The target was cytochrome b562 from Vibrio.

Target sequence: MIRAMTVFLIGITMASSVWAHGDLGDTMKQMKSAFRDAAQAKSVASMKAAVADLSTLVEQSKHHEYDGDDLTAYHKGLQELTQALDTVQSDLDNNQLEQAKNDLRKVDDLRREYHKKTR

Starting binder sequence: MEEEDENLTPEEILEKYEKRFDEAEKKFEEAKKKGKNPEEIEEIFIYFAFEVAMGLLSLVKNMN

Modelled complex:
């Protein structure tokens, strides 16, 4: 019984970790959490953390459970978003807040492009 | 950048964008439940990811 409970707990933990690796739904939840944390902390440090977290989550999304091997509009879109976020991250790391705001305008341009496709 | 976001507090930005996140997440889950093709699921996810990025943009712009 004790060994069965230990195996069950380990199995649940491993399953939860697997869900975090490739499930787009879990990725969406993590992105929301990163945004909420930044909005509540209201600091440059929390913003840097949120941008880094989002960049990581977007990169992970390129290899999700529905994905093939071919370059697609999906992979191109995520690559462009990742590049924009990496630029913003660099600006924030260098205390270039005005530059970060300008580079986030590129994100808005990309968003508008992909909104046309998803409507 | 949405123009109205300049006049919002961080709390108002949180509420605005979380509503959009929840709506997009609902569409994502509905598409999966209905067995929509991977391309459609991917399109909803990309939309979601960009909206999160836009929410962060609005927060950064409102920092002084």
């Amino acid at each position: 019984m004790i060994r069965a409970m230990t195996v069950f707990l380990i199995g649940i933990t491993m399953a939860s970790s697997v869900w975090a690796h490739g499930d787009l739904g879990d990725t969406m939840k993590q992105m929301k959490s990163a945004f909420r944390d930044a909005a509540q902390a209201k600091s440059v440090a929390s913003m840097k953390a949120a941008v880094a977290d989002l960049s990581t989550l977007v990169e992970q999304s390129k290899h999700h459970e529905y994905d093939g091997d071919d370059l697609t509009a999906y992979h191109k879109g995520l690559q462009e978003l990742t590049q924009a976020l990496d630029t913003v991250q660099s600006d924030l790391d260098n205390n270039q807040l005005e530059q970060a705001k300008n580079d986030l305008r590129k994100v808005d341009d990309l968003r508008r492009e992909y909104h046309k496709k998803t409507r | 950048m949405e123009e109205e976001d300049e006049n919002l507090t961080p709390e108002e930005i949180l509420e605005k964008y979380e509503k959009r996140f929840d709506e997009a997440e609902k569409k994502f889950e509905e598409a999966k439940k209905k067995g929509k093709n991977p391309e459609e699921i991917e399109e909803i996810f990309i939309y979601f990811a960009f909206e999160v990025a836009m929410g962060l943009l609005s927060l950064v712009k409102n920092m002084n």

Every structure and binding outcome here is a computed prediction, with no affinity measurement behind it.

## Mutant 1: F28Y, V52W, M63T

Binder Phe28 lay against target Leu24, Gly25 and Met28, binder Val52 against target Met31 and Leu54, and binder Met63 against target Ser43, Val44 and Met47. For this mutant, the predicted strength of binding shrank relative to the starting design, the first baseline.

Tyr28 kept the same partners, and Trp52 reached further, hydrogen-bonding to the target's Met31 backbone. The shorter Thr63 only grazed its patch. Lost packing there, or crowding by the tryptophan, may have outweighed the added contacts.

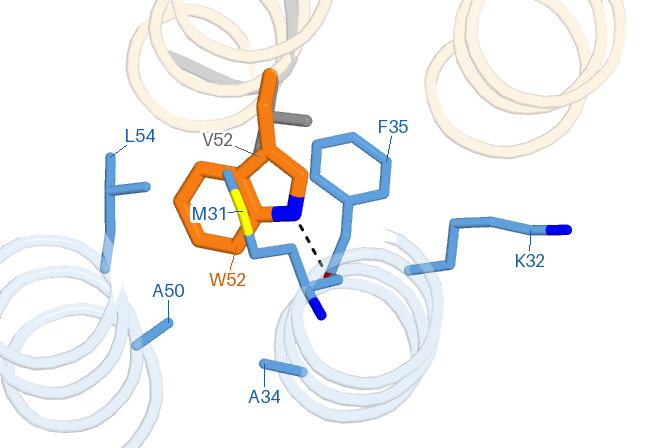
V52W beside target Met31, Phe35 and Leu54, with the old side chain gray, the new one orange and target residues blue. Here and below, any dashes link polar atoms that lie close in one sampled model; a bond that most other predictions lack is treated as absent in the text.

## Mutant 2: L14A, E43S, L56W

Binder Leu14 touched target Phe35, Arg36 and Ala39, while binder Glu43 touched target Thr118. Binder Leu56 sat among target Phe35, Ala50, Val51 and Leu54. Against the baseline, predicted binding was weaker.

Ala14 and Ser43 hardly reached the target, while Trp56 added target Ala34 and Ala38. Trimming the leucine probably cost hydrophobic cover around target Phe35, though the tryptophan may also have fitted poorly.

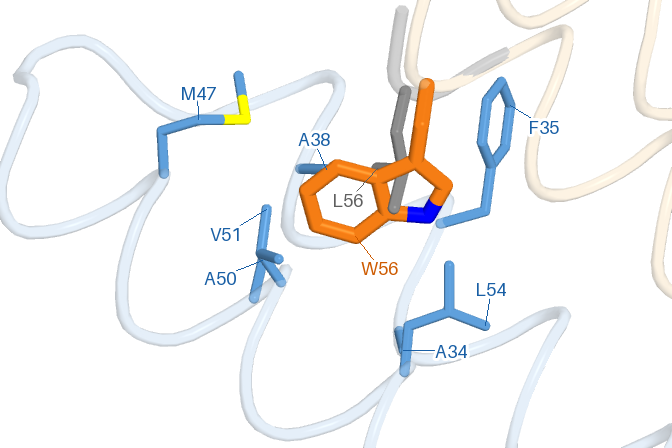
L56W among target Ala34, Phe35, Ala38, Ala50, Val51 and Leu54.

## Mutant 3: E2Q, F45V, V60Y

Binder Glu2 formed a salt bridge with target Arg111, and binder Val60 touched target Met47. Binder Phe45 spanned target Leu24, Thr27, Met28, Met31, Ser61 and Tyr74. Together, the replacements were predicted to leave binding about where it was.

Gln2 lost the bridge and Val45 kept only target Leu24 and Tyr74, but Tyr60 extended to target Leu92, Leu97 and Ala100. Gains and losses may have cancelled. The baseline stayed.

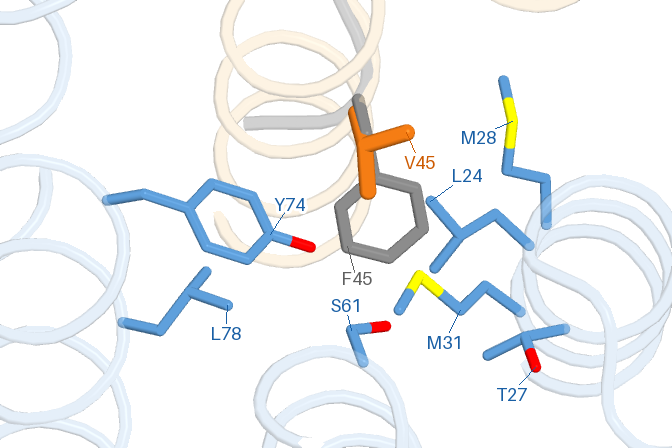
F45V with target Leu24, Met28, Met31 and Tyr74.

## Mutant 4: E25A, F28L, L59H

Binder Glu25 paired with target Lys29 and Lys32, and binder Phe28 covered target Leu24, Gly25 and Met28. Binder Leu59 nestled against target Phe35, Ala38, Ala39 and Met47. The modelled strength of binding fell.

Ala25 gave up both salt bridges, Leu28 lost target Gly25, and His59 lost target Ala38. Removing a charge partner and putting a polar ring in a hydrophobic patch were both plausible costs.

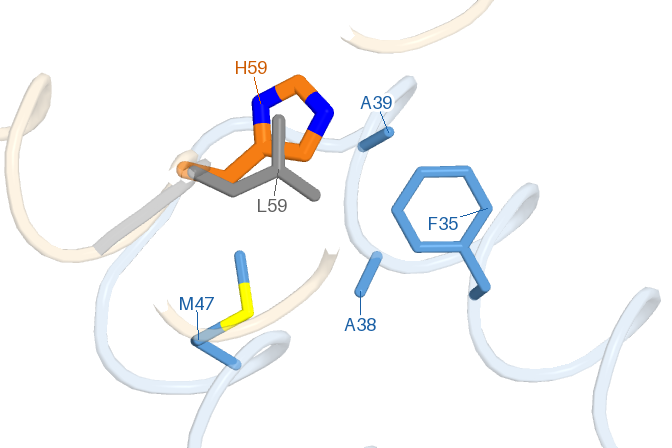
L59H with target Phe35, Ala38, Ala39 and Met47.

## Mutant 5: I13W, M63L

Binder Ile13 only brushed target Phe35, while binder Met63 rested on target Ser43, Val44 and Met47. Compared with the baseline, computed binding was weaker.

Trp13 found no lasting partner, and Leu63 kept methionine's neighbours. The salt bridge from binder Glu11 to target Lys42 disappeared, but the local contacts offered little explanation.

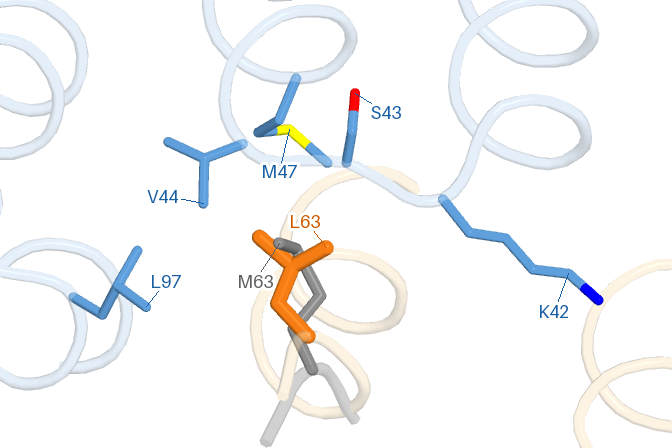
M63L beside target Ser43, Val44 and Met47.

## Mutant 6: I46Y, L56W

Binder Ile46 fitted against target Tyr74, Gly77, Leu78 and Tyr114, and binder Leu56 against target Phe35, Ala50, Val51 and Leu54. This pair was predicted to worsen binding greatly.

Trp56 added target Ala34, but Tyr46 lost the whole patch, and neighbouring binder Phe45 lost target Tyr74. A rigid ring was probably too bulky beside target Gly77. The tryptophan, present in both this mutant and mutant 2, may have shared the blame.

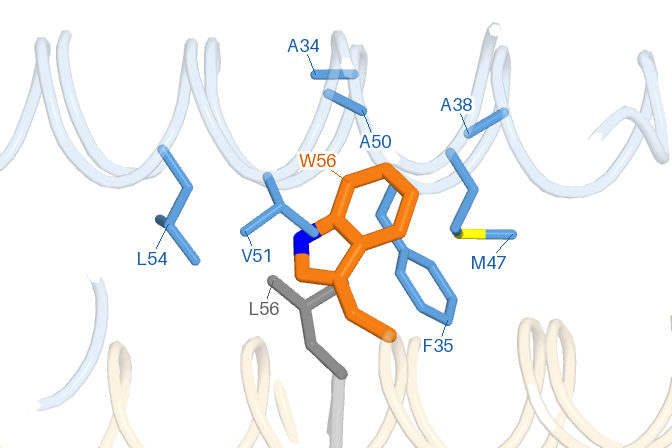
L56W with target Ala34, Phe35, Ala50, Val51 and Leu54.

## Mutant 7: P38S, E42Q

Binder Pro38 leaned on target Tyr66. Binder Glu42 hydrogen-bonded to target His64 and touched target Tyr74. For this mutant, the predicted strength of binding grew, and it became the baseline, carrying both replacements forward.

Ser38 sat clear of the target and Gln42 kept only target Tyr74, while binder Lys27 and Ile44 picked up target Thr118. The contacts did not clearly explain the gain. Removing a proline and a charge may have let the binder's third helix settle differently.

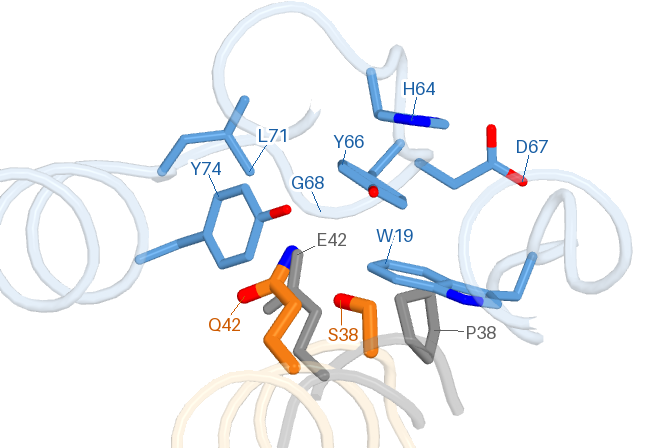
P38S and E42Q near target His64, Tyr66 and Tyr74.

## Mutant 8: K32M, S38G, L57I

Binder Lys32 and Ser38 had no regular target partners, whereas binder Leu57 touched target Val88, Asp103, Leu104 and Val107. Against the new baseline, predicted binding was weaker.

Met32 and Gly38 skimmed target Tyr66 and Asp69 respectively, and Ile57 added target Ala100. These contacts did not account for the decline, although glycine and isoleucine generally favor helices less than the residues they replaced.

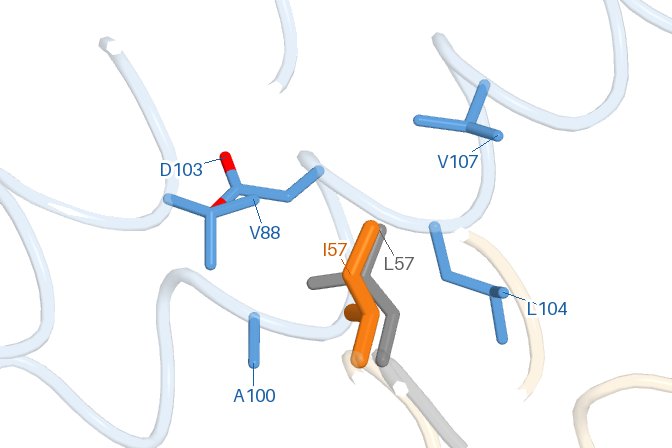
L57I among target Val88, Ala100, Asp103, Leu104 and Val107.

## Mutant 9: Y17F, F48L, A53W

Binder Tyr17 touched target Phe35, and binder Phe48 covered target Met28, Met31 and Lys32. Binder Ala53 sat just within reach of target Leu54, Leu81, Leu85 and Val107. The combination worsened modelled binding sharply.

Phe17 added target Lys32, Leu48 kept only target Met28, and Trp53 pushed in among target Val51, Leu54, Ser55, Leu81 and Leu85. Binder Glu18 and Phe21 both lost target Phe35. The tryptophan may have wedged the helices apart while the smaller Leu48 left a gap.

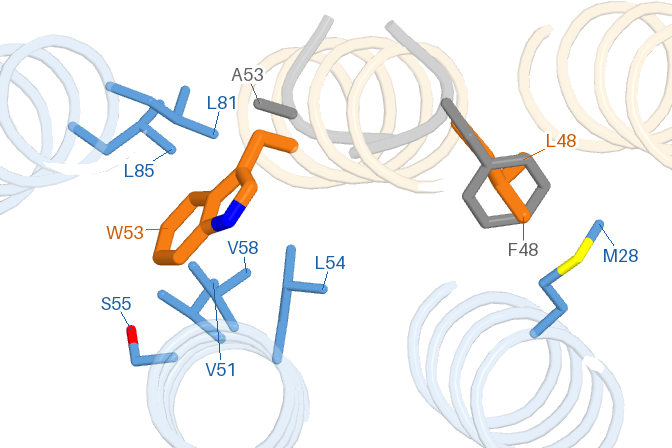
A53W and F48L with target Met28, Leu54, Leu81 and Leu85.

## Mutant 10: I46M, Y47D, L57A

Binder Ile46 met target Tyr74, Gly77, Leu78 and Tyr114, and binder Tyr47 lay along target Arg111, Tyr114, His115 and Thr118. Binder Leu57 contacted target Val88, Asp103, Leu104 and Val107. The predicted strength of binding persisted, and the baseline was kept.

Met46 retained isoleucine's partners, suggesting that a flexible chain fitted where tyrosine had not. Asp47 hydrogen-bonded to target His115, and Ala57 kept only target Leu104, so leucine's wider packing appeared dispensable.

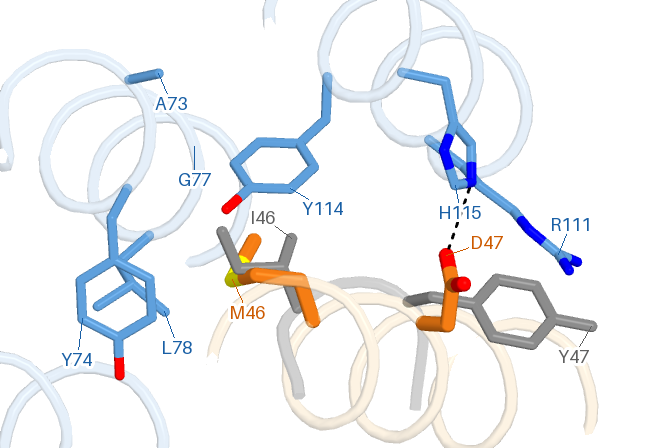
I46M and Y47D with target Tyr74, Leu78, Tyr114 and His115.

## Mutant 11: Y47D, K61A

Binder Tyr47 covered target Arg111, Tyr114, His115 and Thr118, while binder Lys61 lay against target Lys101 and Leu104. Relative to the baseline, expected binding was weaker.

Asp47 bonded to target His115 and formed a salt bridge with target Arg111, which binder Glu2 no longer held. Ala61 kept only target Lys101. Since Asp47 had been tolerated in mutant 10, its effect may have depended on the accompanying replacements.

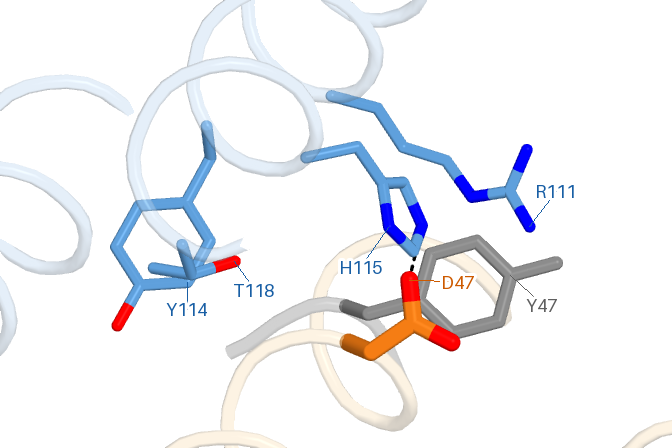
Y47D beside target Arg111, Tyr114, His115 and Thr118.

## Mutant 12: R20Y, I41F

Binder Arg20 sat near the like charge of target Arg111, and binder Ile41 had no persistent partner in this baseline. The two replacements were predicted to worsen binding markedly.

Tyr20 lay away from the target, and Phe41 reached target Tyr66. Salt bridges from binder Glu2 to target Arg111 and binder Glu25 to target Lys29 vanished. A shift in the binder's seating may have outweighed any relief from repulsion.

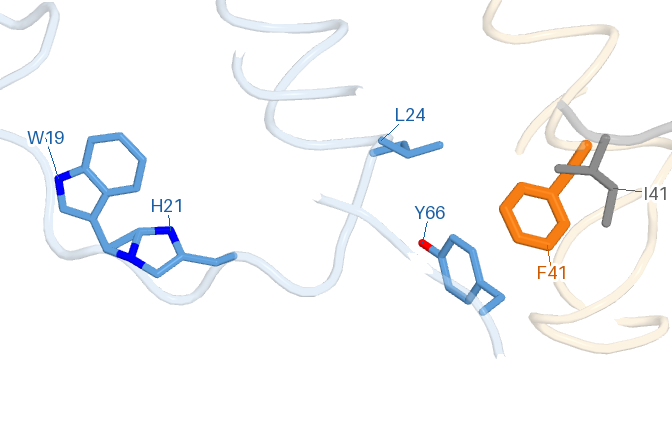
I41F near target Trp19, His21, Leu24 and Tyr66.

## Mutant 13: L57G, K61P

Binder Leu57 touched target Val88, Asp103, Leu104 and Val107, and binder Lys61 touched target Lys101 and Leu104. The computed strength of binding held roughly steady, leaving the baseline in place.

Gly57 made only glancing contact and Pro61 kept target Lys101. New contacts from binder Met1 to target Lys101 and binder Glu6 to target Arg105 may have compensated. Neither original side chain seemed essential.

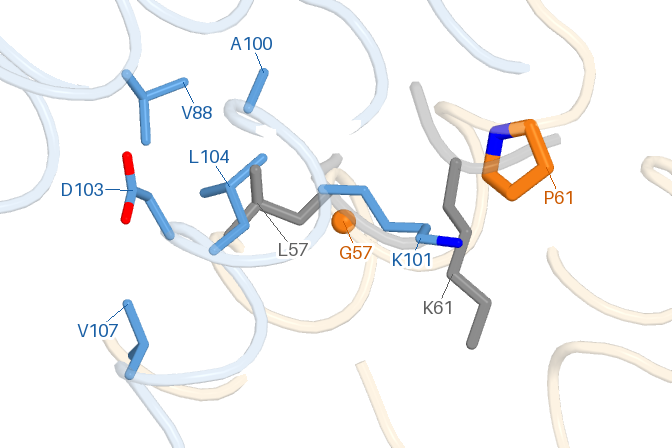
L57G and K61P near target Lys101, Leu104 and Val107.

## Mutant 14: E18A, E51A

Binder Glu18 touched target Phe35 and formed a salt bridge with target Arg36. Binder Glu51 paired with target Arg111. Against the baseline, predicted binding was far weaker.

Ala18 lost contact, and Ala51 scarcely reached its arginine. At least one of these salt bridges was probably important, though removing them together left their shares unknown.

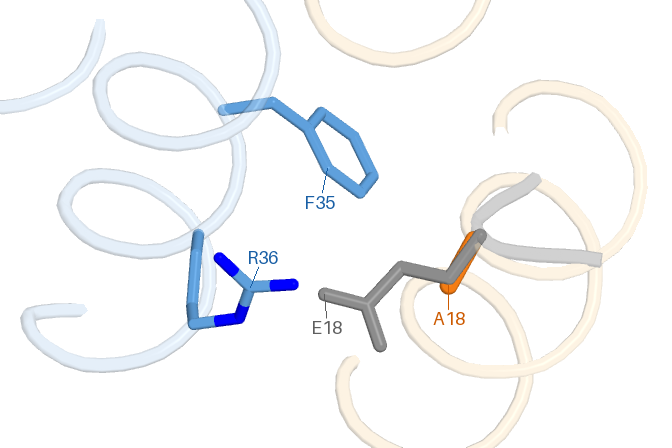
E18A opposite target Phe35 and Arg36.

## Mutant 15: Y47Q, E51D, L57F

Binder Tyr47 lay along target Arg111, Tyr114, His115 and Thr118, and binder Glu51 bridged to that same arginine. Binder Leu57 met target Val88, Asp103, Leu104 and Val107. This set worsened predicted binding.

Gln47 and Asp51 made only faint contacts, while Phe57 shifted to target Lys101, Leu104 and Arg105. Aspartate kept the charge but was apparently too short for the salt bridge, one possible reason for the decline.

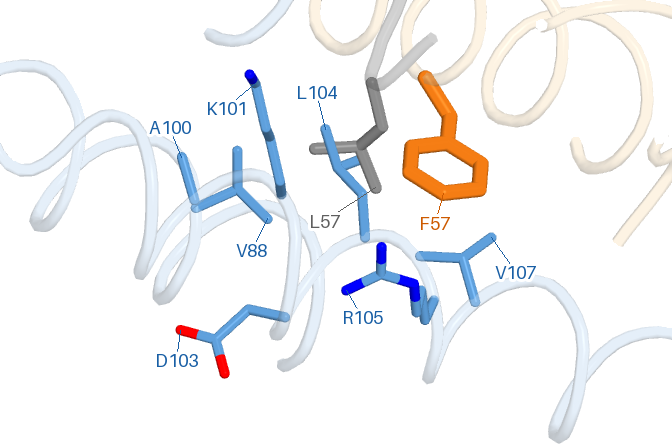
L57F with target Lys101, Leu104 and Arg105.

## Mutant 16: E2F, P10Q, R20L

Binder Glu2 paired with target Arg111 but also lay against the like-charged target Asp108. Binder Pro10 touched target Lys42, and binder Arg20 was near target Arg111. The modelled strength of binding shrank.

Phe2 and Leu20 engaged nothing consistently, and Gln10 only brushed target Lys42 and Met47. Glu2's bridge had been lost in neutral mutants too, so the replacements at 10 or 20 may have mattered more.

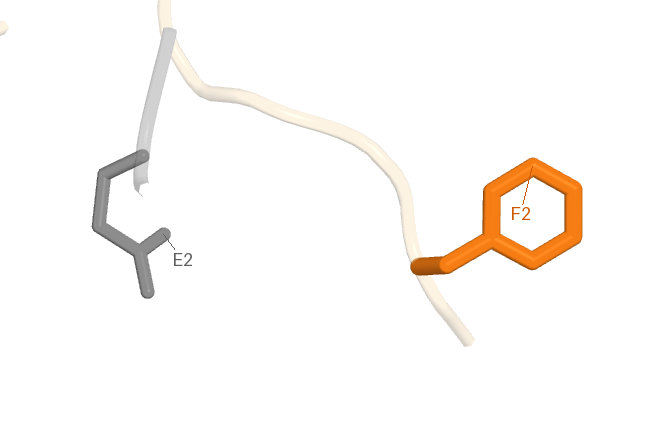
E2F, with the old binder laid onto the new pose and no target residue close enough to draw.

## Mutant 17: F21M, K33E, L57Q

Binder Phe21 rested on target Lys32 and Phe35, binder Lys33 had no regular partner, and binder Leu57 touched target Val88, Asp103, Leu104 and Val107. Against the baseline, predicted binding was stronger, and all three replacements were kept.

Met21 retained both partners, and Glu33 stayed off the target. Gln57 still touched target Leu104 and hydrogen-bonded to its backbone and to target Asp108. An amide plausibly suited this partly polar edge, offering bonds that the other residues tried there could not, though its contribution was never isolated.

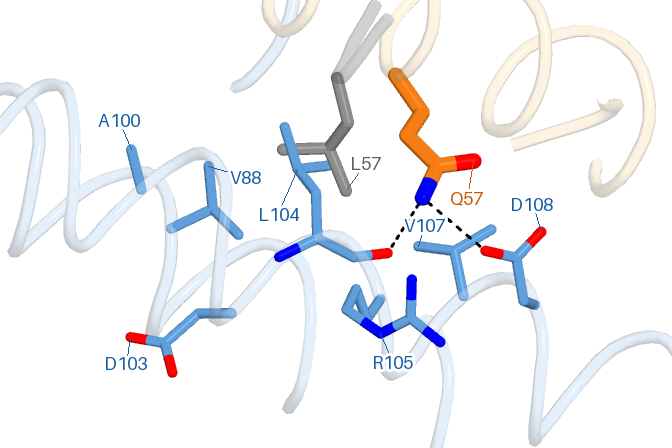
L57Q with target Leu104, Val107 and Asp108.

## What the target wanted

Mutant 17 was the best design overall, combining P38S, E42Q, F21M, K33E and L57Q. It was predicted to bind far better than the starting design, with a confidently modelled interface.

Final binder sequence: MEEEDENLTPEEILEKYEKRMDEAEKKFEEAKEKGKNSEEIQEIFIYFAFEVAMGLQSLVKNMN

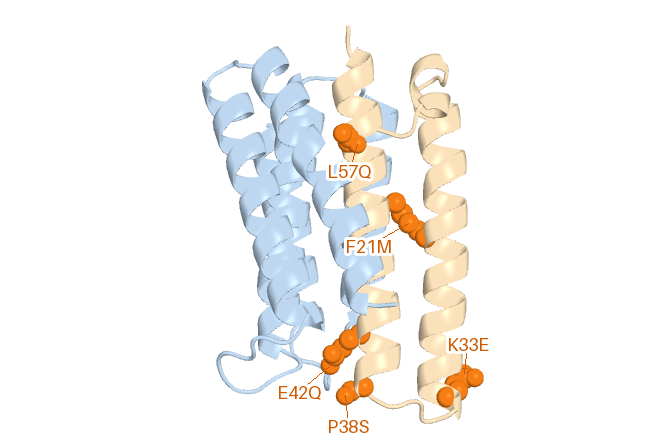
The final complex, with the target pale blue, the binder pale orange and the side chains that differ from the start as orange spheres.

The predictions favored a hydrophobic third helix with closely fitted side chains. Binder Phe45, Phe48 and Val52 lay around target Met31, and binder Phe50 and Met54 covered the region from target Val107 to Arg111. Binder Leu56, Leu59 and Met63 followed the patch around target Phe35 and Met47, joined by Leu14 from the second helix. Position 46 accepted isoleucine or methionine, and Val45 was tolerated alongside Tyr60.

Around this core, the predictions favored acidic binder residues facing the target's basic ones: Glu18 to Arg36, Glu25 to Lys29 and Lys32, and Glu51 to Arg111. The improved designs also had serine at binder position 38 and glutamine at 42 and 57, each introduced with other replacements.

The changes to avoid, all predicted to weaken binding in combinations, were tryptophan at binder positions 52, 53 or 56, tyrosine at 46, and shortening Leu14, Phe48 or the glutamates at 18, 25 and 51. Replacing Arg20 also accompanied weaker predicted binding both times, despite its like-charged neighbour on the target.